# Substitutions in a minibinder against a Zoogloea DUF1249 protein

The target was the DUF1249 domain-containing protein from Zoogloea.

Target sequence: MKPGEKVLSLEANQAWAKRIYKKLLVVVPDLWEISEYGKSRVEGYGDLNLGVLVVAEGYRRIALSHYWKHDSGDMIPDPDMEIGVYREWEMAEALTYQDMYQYNDVYSGPDGQADRRYYLHCNAFLEKWLEALAEQGHLLRKEK

Starting binder sequence: SEEELRKEALERAKEQLLMWARYGIKYTDEDVEEILVSMGYDEGDLDEVIKAAKEYVEEVKKQ

Here is the predicted structure of the unmutated complex.
Amino acid sequence: MKPGEKVLSLEANQAWAKRIYKKLLVVVPDLWEISEYGKSRVEGYGDLNLGVLVVAEGYRRIALSHYWKHDSGDMIPDPDMEIGVYREWEMAEALTYQDMYQYNDVYSGPDGQADRRYYLHCNAFLEKWLEALAEQGHLLRKEK
Amino acid sequence: SEEELRKEALERAKEQLLMWARYGIKYTDEDVEEILVSMGYDEGDLDEVIKAAKEYVEEVKKQ
Repeated sequence: MKPGEKVLSLEANQAWAKRIYKKLLVVVPDLWEISEYGKSRVEGYGDLNLGVLVVAEGYRRIALSHYWKHDSGDMIPDPDMEIGVYREWEMAEALTYQDMYQYNDVYSGPDGQADRRYYLHCNAFLEKWLEALAEQGHLLRKEK
Repeated sequence: SEEELRKEALERAKEQLLMWARYGIKYTDEDVEEILVSMGYDEGDLDEVIKAAKEYVEEVKKQ
């Protein structure tokens, strides 16, 4: 399932999605080769987790996340974002955002349409978060 | 109305800035403007909205 396929066919949305894709590959250069899971640890920053959730031809849905463990034993997202990635188009987009206060599902509108407010907030956050992760030195490669 | 739109734009800006500020993410006024224009708010009215949103976030940080 490719939630953003119709939205990303519109030229106005493509430039932003291409910027996000480029920044995603800085942090996850082996995005298309990692099979299930990855972790990046940088001293002084939270661990970055990668999960590969959906694999289809030319498409992946992944999760990038930071978690911390509450005294209760619960794992708390801070944040957890699911991202749709298109190989041929060289585009990526935010699909969900979650932290301890909120959960936003971008394609939660009628008939699976994008909620415009969530679409814009989540993609704006994702782009800048990827920049921050790269600046911190996070890097997720396929293990040899 | 224009006032309702301005209040709405301010709330959208606050939401975005708080998301970024929670994680220490750096942003510029241009980043905020791009989001608000993409949401459909008039580019000519945004300087005061952005200024107000930044002041709000700084006040929240002091609490």

Every complex described here was modeled, and every binding outcome is a prediction, not a measurement.

## The binder's first helix and the loop after it

Mutant 1 combined arginine 12 to alanine with isoleucine 25 to leucine, and was predicted to bind better than the starting design. In the binder's first helix, Arg12 had packed against target Arg117, bringing like charges together; alanine only grazed target Arg117 and His121. In the loop, leucine kept isoleucine's contacts with target Phe125, Lys128 and Trp129. Binder Glu15 gained packing on target His121, and binder Met39 gained contacts with target Arg116 and Arg117.

Relief of charge repulsion was a plausible cause, although neither substitution was tested alone. Both were carried forward into the template, the best design so far, on which the next mutant was built.

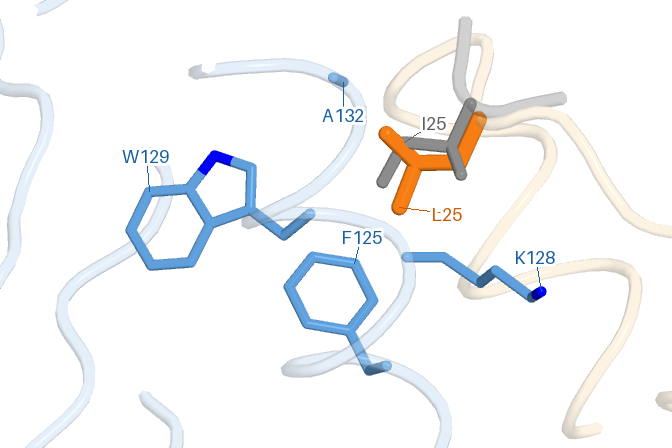
Isoleucine 25 to leucine beside target Phe125, Lys128, Trp129 and Ala132, with the old side chain gray, the new one orange and target residues blue. The close-ups each come from a single predicted structure, whose polar contacts are dashed; the text follows the consensus of the predictions, so the two can differ.

Mutant 2 examined lysine 7 to glutamate, which enhanced predicted binding. Neither side chain at this first-helix position made lasting contact with the target. Elsewhere, binder Ile35 came to rest on target Trp16, while binder Met39 lost its packing on target Arg117. These contacts did not clearly explain the gain. Glu7 joined the template.

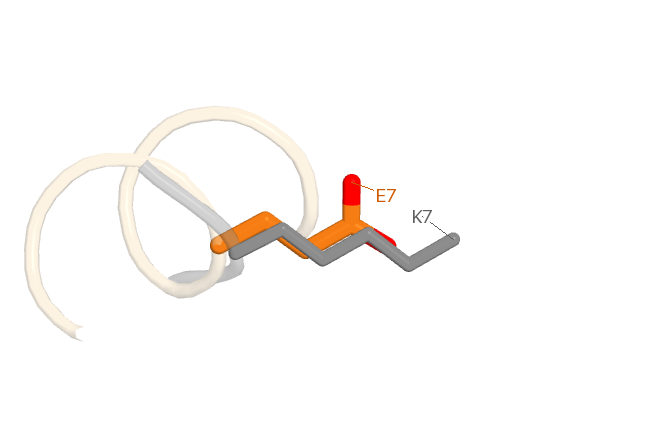
Lysine 7 to glutamate, with no target residue near enough to draw.

## Facing target Arg117, His121 and Lys128

In mutant 3, aspartate 31 to glutamine made the binder far inferior to the template in predicted binding. From the binder's second helix, Asp31 had packed against target Lys128 and formed a salt bridge with it. Glutamine offered only a hydrogen bond. The backbone of binder Lys26 also bonded to that lysine, but salt bridges from binder Lys26 to target Glu135 and from binder Glu34 to target Arg19 disappeared. Neutral hydrogen bonds were apparently a poor replacement for paired charges.

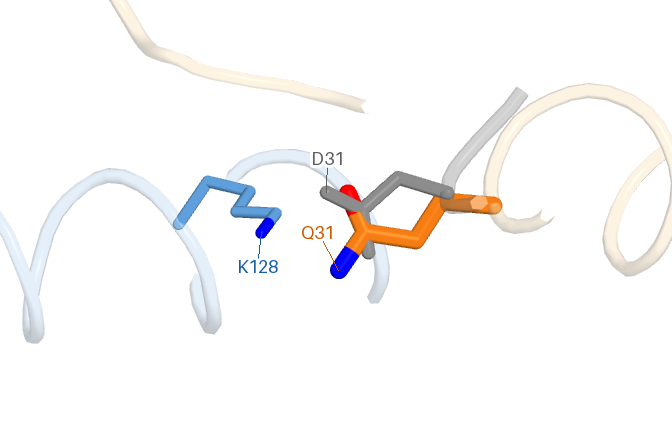
Aspartate 31 to glutamine beside target Lys128.

For mutant 4, our model suggested that glutamine 16 to tyrosine greatly hindered recognition of the target. Binder Gln16, in the first helix, had both touched and hydrogen-bonded to target His121. Tyrosine lay against target His121 and Ala124 without that bond. Binder Glu15 lost its own bond to the histidine, and binder Trp20 lost its packing and hydrogen bond with target Ala124. New contacts, including binder Met19 against target His121, did not compensate. The bulky ring probably disturbed its neighbors as well as removing a useful polar contact.

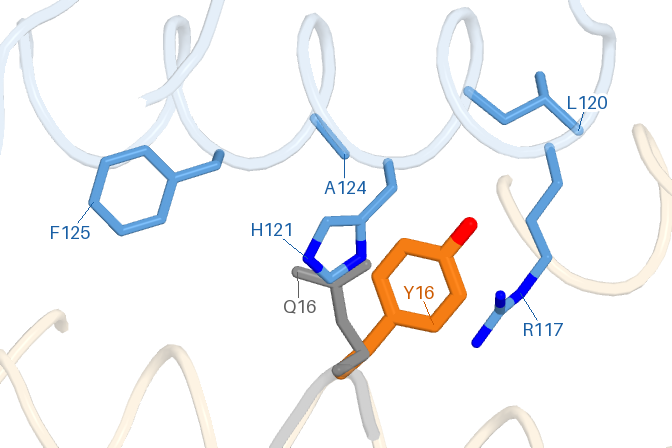
Glutamine 16 to tyrosine among target Arg117, Leu120, His121, Ala124 and Phe125.

With aspartate 31 to serine in mutant 5, the binder's modeled hold on the target loosened sharply. Short, uncharged serine scarcely reached target Lys128, giving up aspartate's packing and salt bridge. No other contacts shifted, which strengthened the inference that this charge pair mattered in itself.

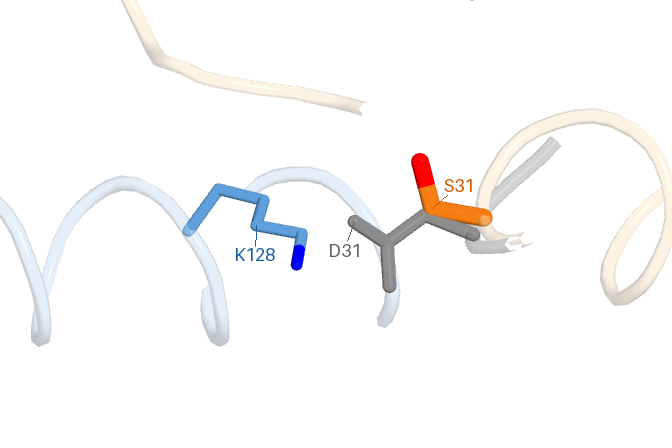
Aspartate 31 to serine beside target Lys128.

Mutant 6 carried glutamate 11 to lysine and glutamate 15 to proline; the computed verdict was detrimental. In the binder's first helix, Glu11 had only brushed target Arg117, whereas Glu15 had formed a salt bridge with it and both bonded to and packed against target His121. Neither replacement kept a steady target contact. Proline may have strained the helix, and a more positive surface may have suited the target's arginine poorly, but these effects could not be separated.

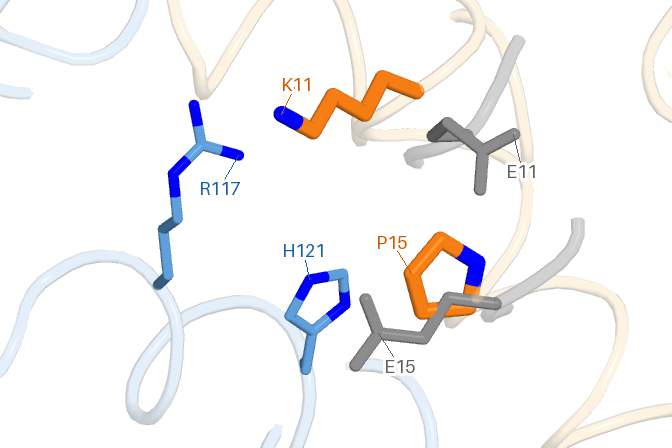
Glutamate 15 to proline and glutamate 11 to lysine near target Arg117 and His121.

Mutant 7, glutamate 15 to aspartate, came out roughly equivalent to the template in predicted binding. The shorter acid lost the salt bridge to target Arg117 and made only glancing contact with target His121. Those interactions therefore seemed dispensable, unlike the salt bridge at binder position 31. The template kept Glu15.

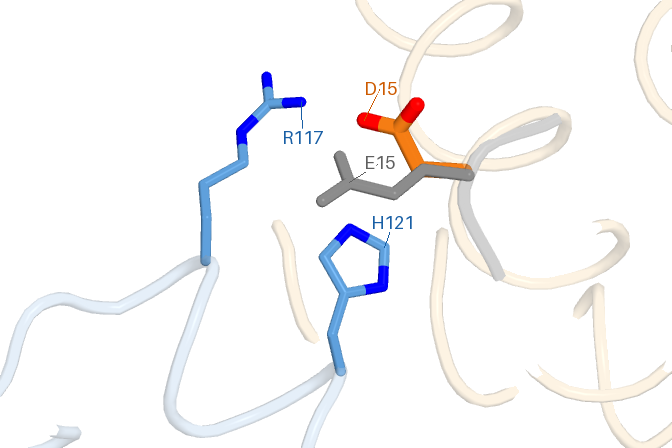
Glutamate 15 to aspartate near target Arg117 and His121.

Mutant 8 examined aspartate 31 to tryptophan, which greatly diminished predicted binding. The binder could not be placed reliably on the target, so there were no new contacts to interpret. Bulk may have contributed, but tryptophan also shared with glutamine and serine the lack of a negative charge for target Lys128.

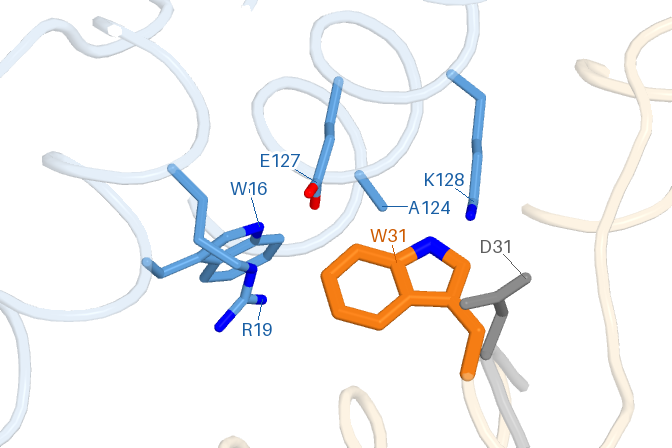
Aspartate 31 to tryptophan with target Trp16, Arg19, Ala124, Glu127 and Lys128.

In mutant 9, leucine 25 to methionine was expected to leave the binder far inferior to the template. Methionine sat in the loop against the same target residues, Phe125, Lys128 and Trp129, and binder Tyr23 gained a hydrogen bond to target Tyr97. The contacts did not account for so large a loss. Possibly this patch preferred the branched shape of leucine or isoleucine to a longer, more flexible chain.

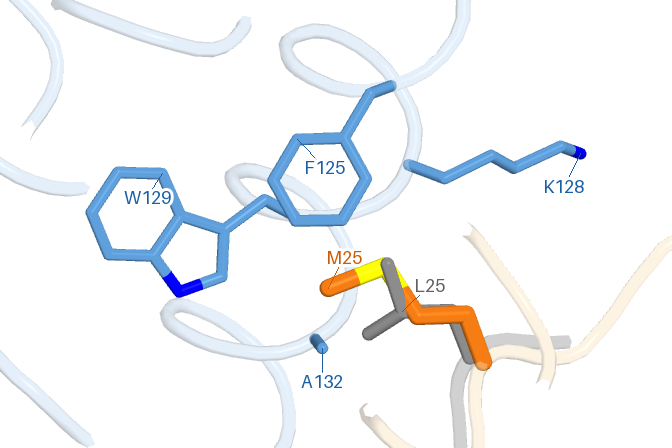
Leucine 25 to methionine beside target Phe125, Lys128, Trp129 and Ala132.

For mutant 10, our model suggested that glutamate 15 to glutamine left recognition of the target about the same. Glutamine exchanged the salt bridge to target Arg117 for a hydrogen bond and preserved the bond and packing with target His121, which binder Met19 now touched too. Along with the aspartate mutant, this implied that position 15 did not need a salt bridge. The substitution was not carried forward.

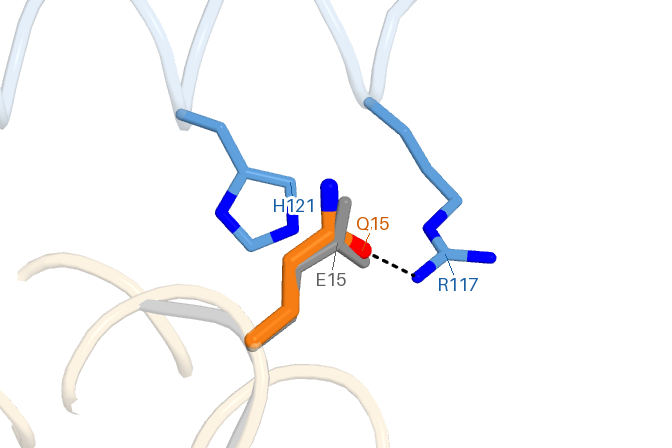
Glutamate 15 to glutamine near target Arg117 and His121.

## The surface around target Phe125

Mutant 11 brought together glutamine 16 to leucine, methionine 19 to phenylalanine and tryptophan 20 to phenylalanine, and the binder's predicted hold loosened greatly. All three lay in the first helix. Binder Leu16 could not hydrogen-bond to target His121 and only skimmed target Ala124. Binder Phe19 retained methionine's contacts with target Tyr97 and Phe125. Binder Phe20 still met target Ala124 and Lys128, but lacked tryptophan's bond to the Ala124 backbone and its contact with target Phe125. Losing binder Gln16 was a reasonable suspect, given the earlier tyrosine mutant, though it was not isolated here.

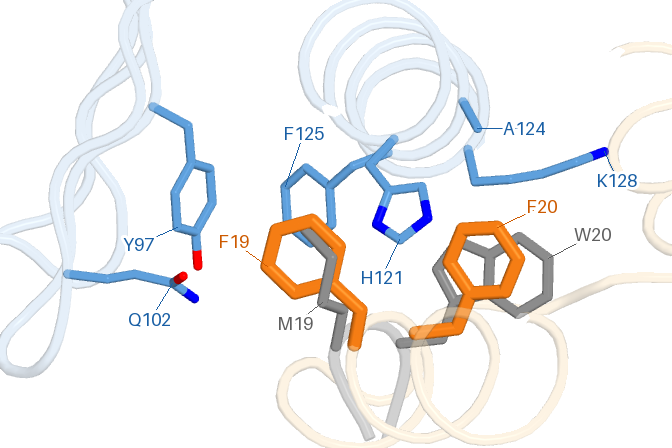
Tryptophan 20 to phenylalanine and methionine 19 to phenylalanine among target Tyr97, Gln102, His121, Ala124, Phe125 and Lys128.

Mutant 12 carried methionine 19 to phenylalanine, tyrosine 23 to glutamate and leucine 25 to isoleucine; the computed verdict was strongly detrimental. No dependable bound arrangement emerged. In the template's first helix, Tyr23 had hydrogen-bonded to target Asp78 and rested against target Asp78, Pro79 and Phe125. Glutamate would have removed the ring and put a negative charge near that aspartate. This seemed a likelier problem than restoring the starting design's isoleucine, but no single substitution could be blamed.

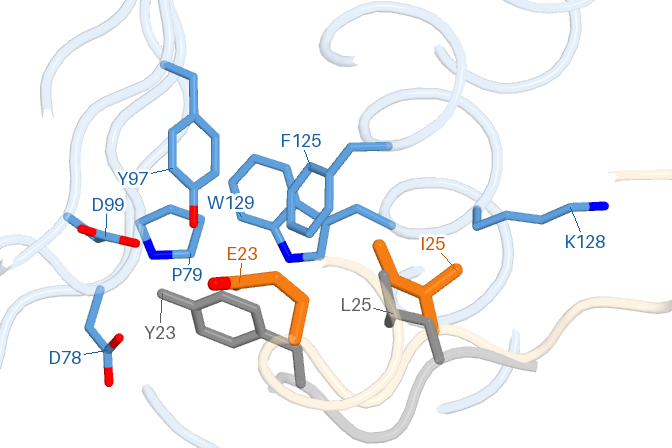
Tyrosine 23 to glutamate and leucine 25 to isoleucine, laid onto the template's pose, with target Asp78, Pro79, Tyr97, Asp99, Phe125, Lys128 and Trp129.

Mutant 13, glutamine 16 to leucine with tyrosine 23 to glutamate, was predicted to bind far worse than the template. Binder Leu16 leaned on target Leu120 in place of His121. Binder Glu23 kept contact with target Phe125 but none with Asp78 or Pro79, and binder Arg22 lost a salt bridge to target Asp78. Each substitution removed a side chain that had combined packing with a hydrogen bond, so either or both could have been responsible.

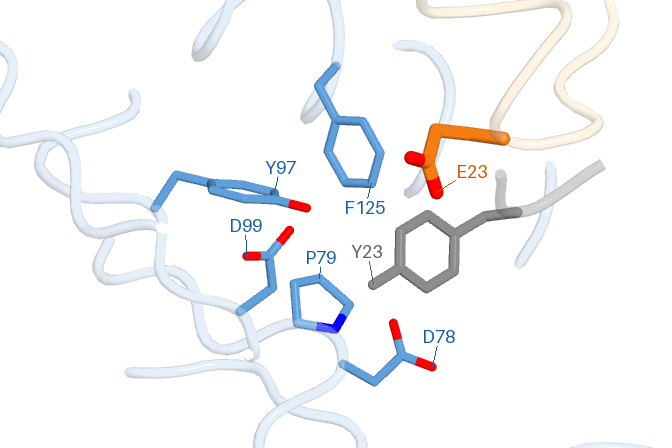
Tyrosine 23 to glutamate among target Asp78, Pro79, Tyr97, Asp99 and Phe125.

## Where the binder's helices meet target Trp16 and Leu120

Mutant 14 examined glutamate 15 to lysine with methionine 39 to alanine, a pair that diminished predicted binding. Binder Lys15 still touched target His121 but lost glutamate's polar contacts. In the second helix, binder Met39 had covered target Leu120 and His121; alanine was left with only a backbone hydrogen bond to target Arg116. Binder Ile35 also came away from target Trp16, and binder Ser38 from target Leu120. Thinner hydrophobic packing was one plausible cause, and a positive charge near target Arg117 was another.

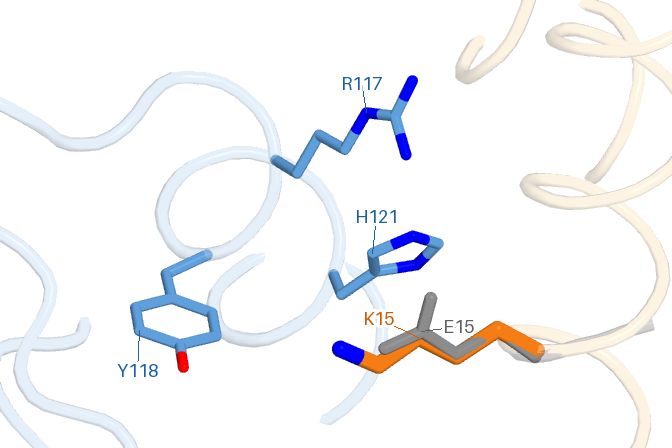
Glutamate 15 to lysine near target Arg117, Tyr118 and His121.

In mutant 15, alanine 12 to glutamine, tryptophan 20 to phenylalanine and glutamate 34 to tyrosine were together expected to make the binder superior to the template. Binder Gln12 lay along target Arg117 without the original arginine's like charge, and hydrogen-bonded to target His121. Binder Phe20 gave up tryptophan's hydrogen bond but kept its packing on target Ala124, Phe125 and Lys128. In the second helix, binder Tyr34 traded a salt bridge with target Arg19 for packing against target Trp16.

Target Arg117 also changed partners, gaining a salt bridge from binder Glu8, packing from binder Met39 and a hydrogen bond from binder Tyr41. Binder Glu15 lost its polar contacts with target Arg117 and His121. Fuller coverage of the target may have explained the gain, but the credit belonged to the set, and all three substitutions entered the template.

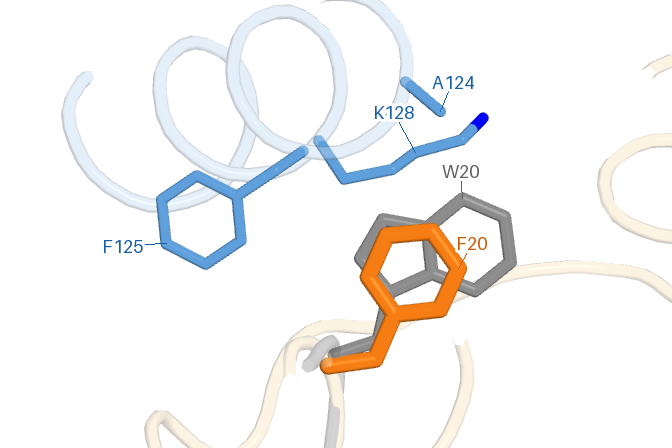
Tryptophan 20 to phenylalanine beside target Ala124, Phe125 and Lys128.

## Between the target's strands and the adjoining helix

For mutant 16, our model suggested that glutamine 12 to glutamate, tyrosine 23 to leucine and tyrosine 27 to phenylalanine severely hindered recognition relative to the new template. The binder's placement was too uncertain to read contacts from. Leucine could not have supplied tyrosine's hydrogen bond to target Asp78, and glutamate added charge where binder Gln12 had met target Arg117 and His121. Binder Tyr27, in the loop, had made no consistent target contact. The share of each substitution remained unknown.

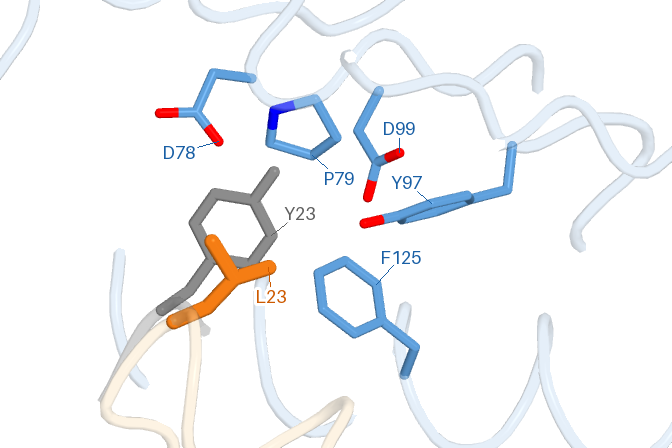
Tyrosine 23 to leucine with target Asp78, Pro79, Tyr97, Asp99 and Phe125.

With tyrosine 23 to isoleucine and leucine 25 to tyrosine in mutant 17, the binder's computed hold loosened drastically. Again, no trustworthy complex emerged. Isoleucine lacked the ring and hydroxyl that had engaged target Asp78 and Pro79, while tyrosine may have been too large for leucine's place against target Phe125, Lys128 and Trp129. An aromatic ring and a branched aliphatic chain apparently could not simply trade places.

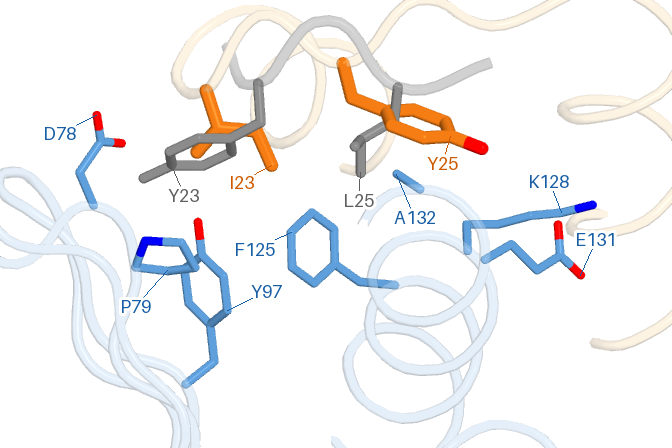
Tyrosine 23 to isoleucine and leucine 25 to tyrosine with target Asp78, Pro79, Tyr97, Phe125, Lys128, Glu131 and Ala132.

Mutant 18 carried methionine 19 to alanine and isoleucine 35 to glutamine; the computed verdict was strongly detrimental. Binder Ala19 touched target Phe125 but no longer reached target Tyr97. In the second helix, binder Gln35 kept isoleucine's contacts with target Leu120 and Ala124, though it brought a polar amide to a nonpolar surface. Binder Tyr34 lost target Trp16, and binder Met39 lost target Arg117. Poorer hydrophobic packing at either site could have explained the result, and the template was kept.

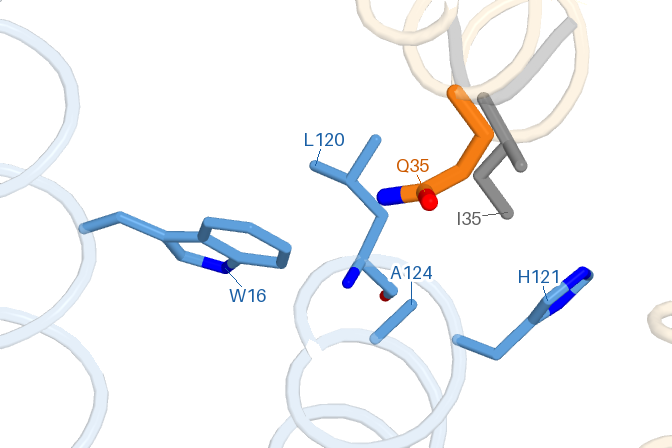
Isoleucine 35 to glutamine among target Trp16, Leu120, His121 and Ala124.

## The interface as a whole

The best design was mutant 15, predicted to bind far better than the starting design and with a confidently modeled interface. It carried lysine 7 to glutamate, arginine 12 to glutamine (by way of alanine), tryptophan 20 to phenylalanine, isoleucine 25 to leucine and glutamate 34 to tyrosine.

Final binder sequence: SEEELREEALEQAKEQLLMFARYGLKYTDEDVEYILVSMGYDEGDLDEVIKAAKEYVEEVKKQ

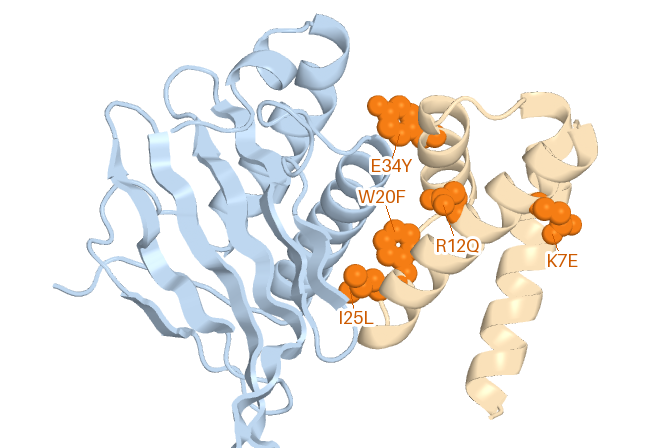
The whole final complex, with the target pale blue, the binder pale orange and side chains that differ from the start as orange spheres.

Among single substitutions at the interface, the predictions favored binder Asp31 for pairing with target Lys128, binder Gln16 for hydrogen bonding to target His121, and the branched binder Leu25 against target Phe125 and Trp129. They also preferred glutamate to lysine at binder position 7, despite its lack of steady contact, and tolerated aspartate or glutamine at position 15.

On the less direct evidence of combined substitutions, they favored binder Tyr23 beside target Asp78 and Pro79, an uncharged residue at binder position 12 beside target Arg117, and an aromatic ring at binder position 34 against target Trp16. They also favored substantial nonpolar side chains at binder positions 19, 20, 35 and 39, covering target Tyr97, Leu120, Ala124 and Phe125.

In the binder, the predictions argued against neutralizing position 31, replacing Gln16 or Tyr23, putting methionine at position 25, shrinking the nonpolar side chains or making them polar, and introducing proline or positive charge into the helix facing target Arg117.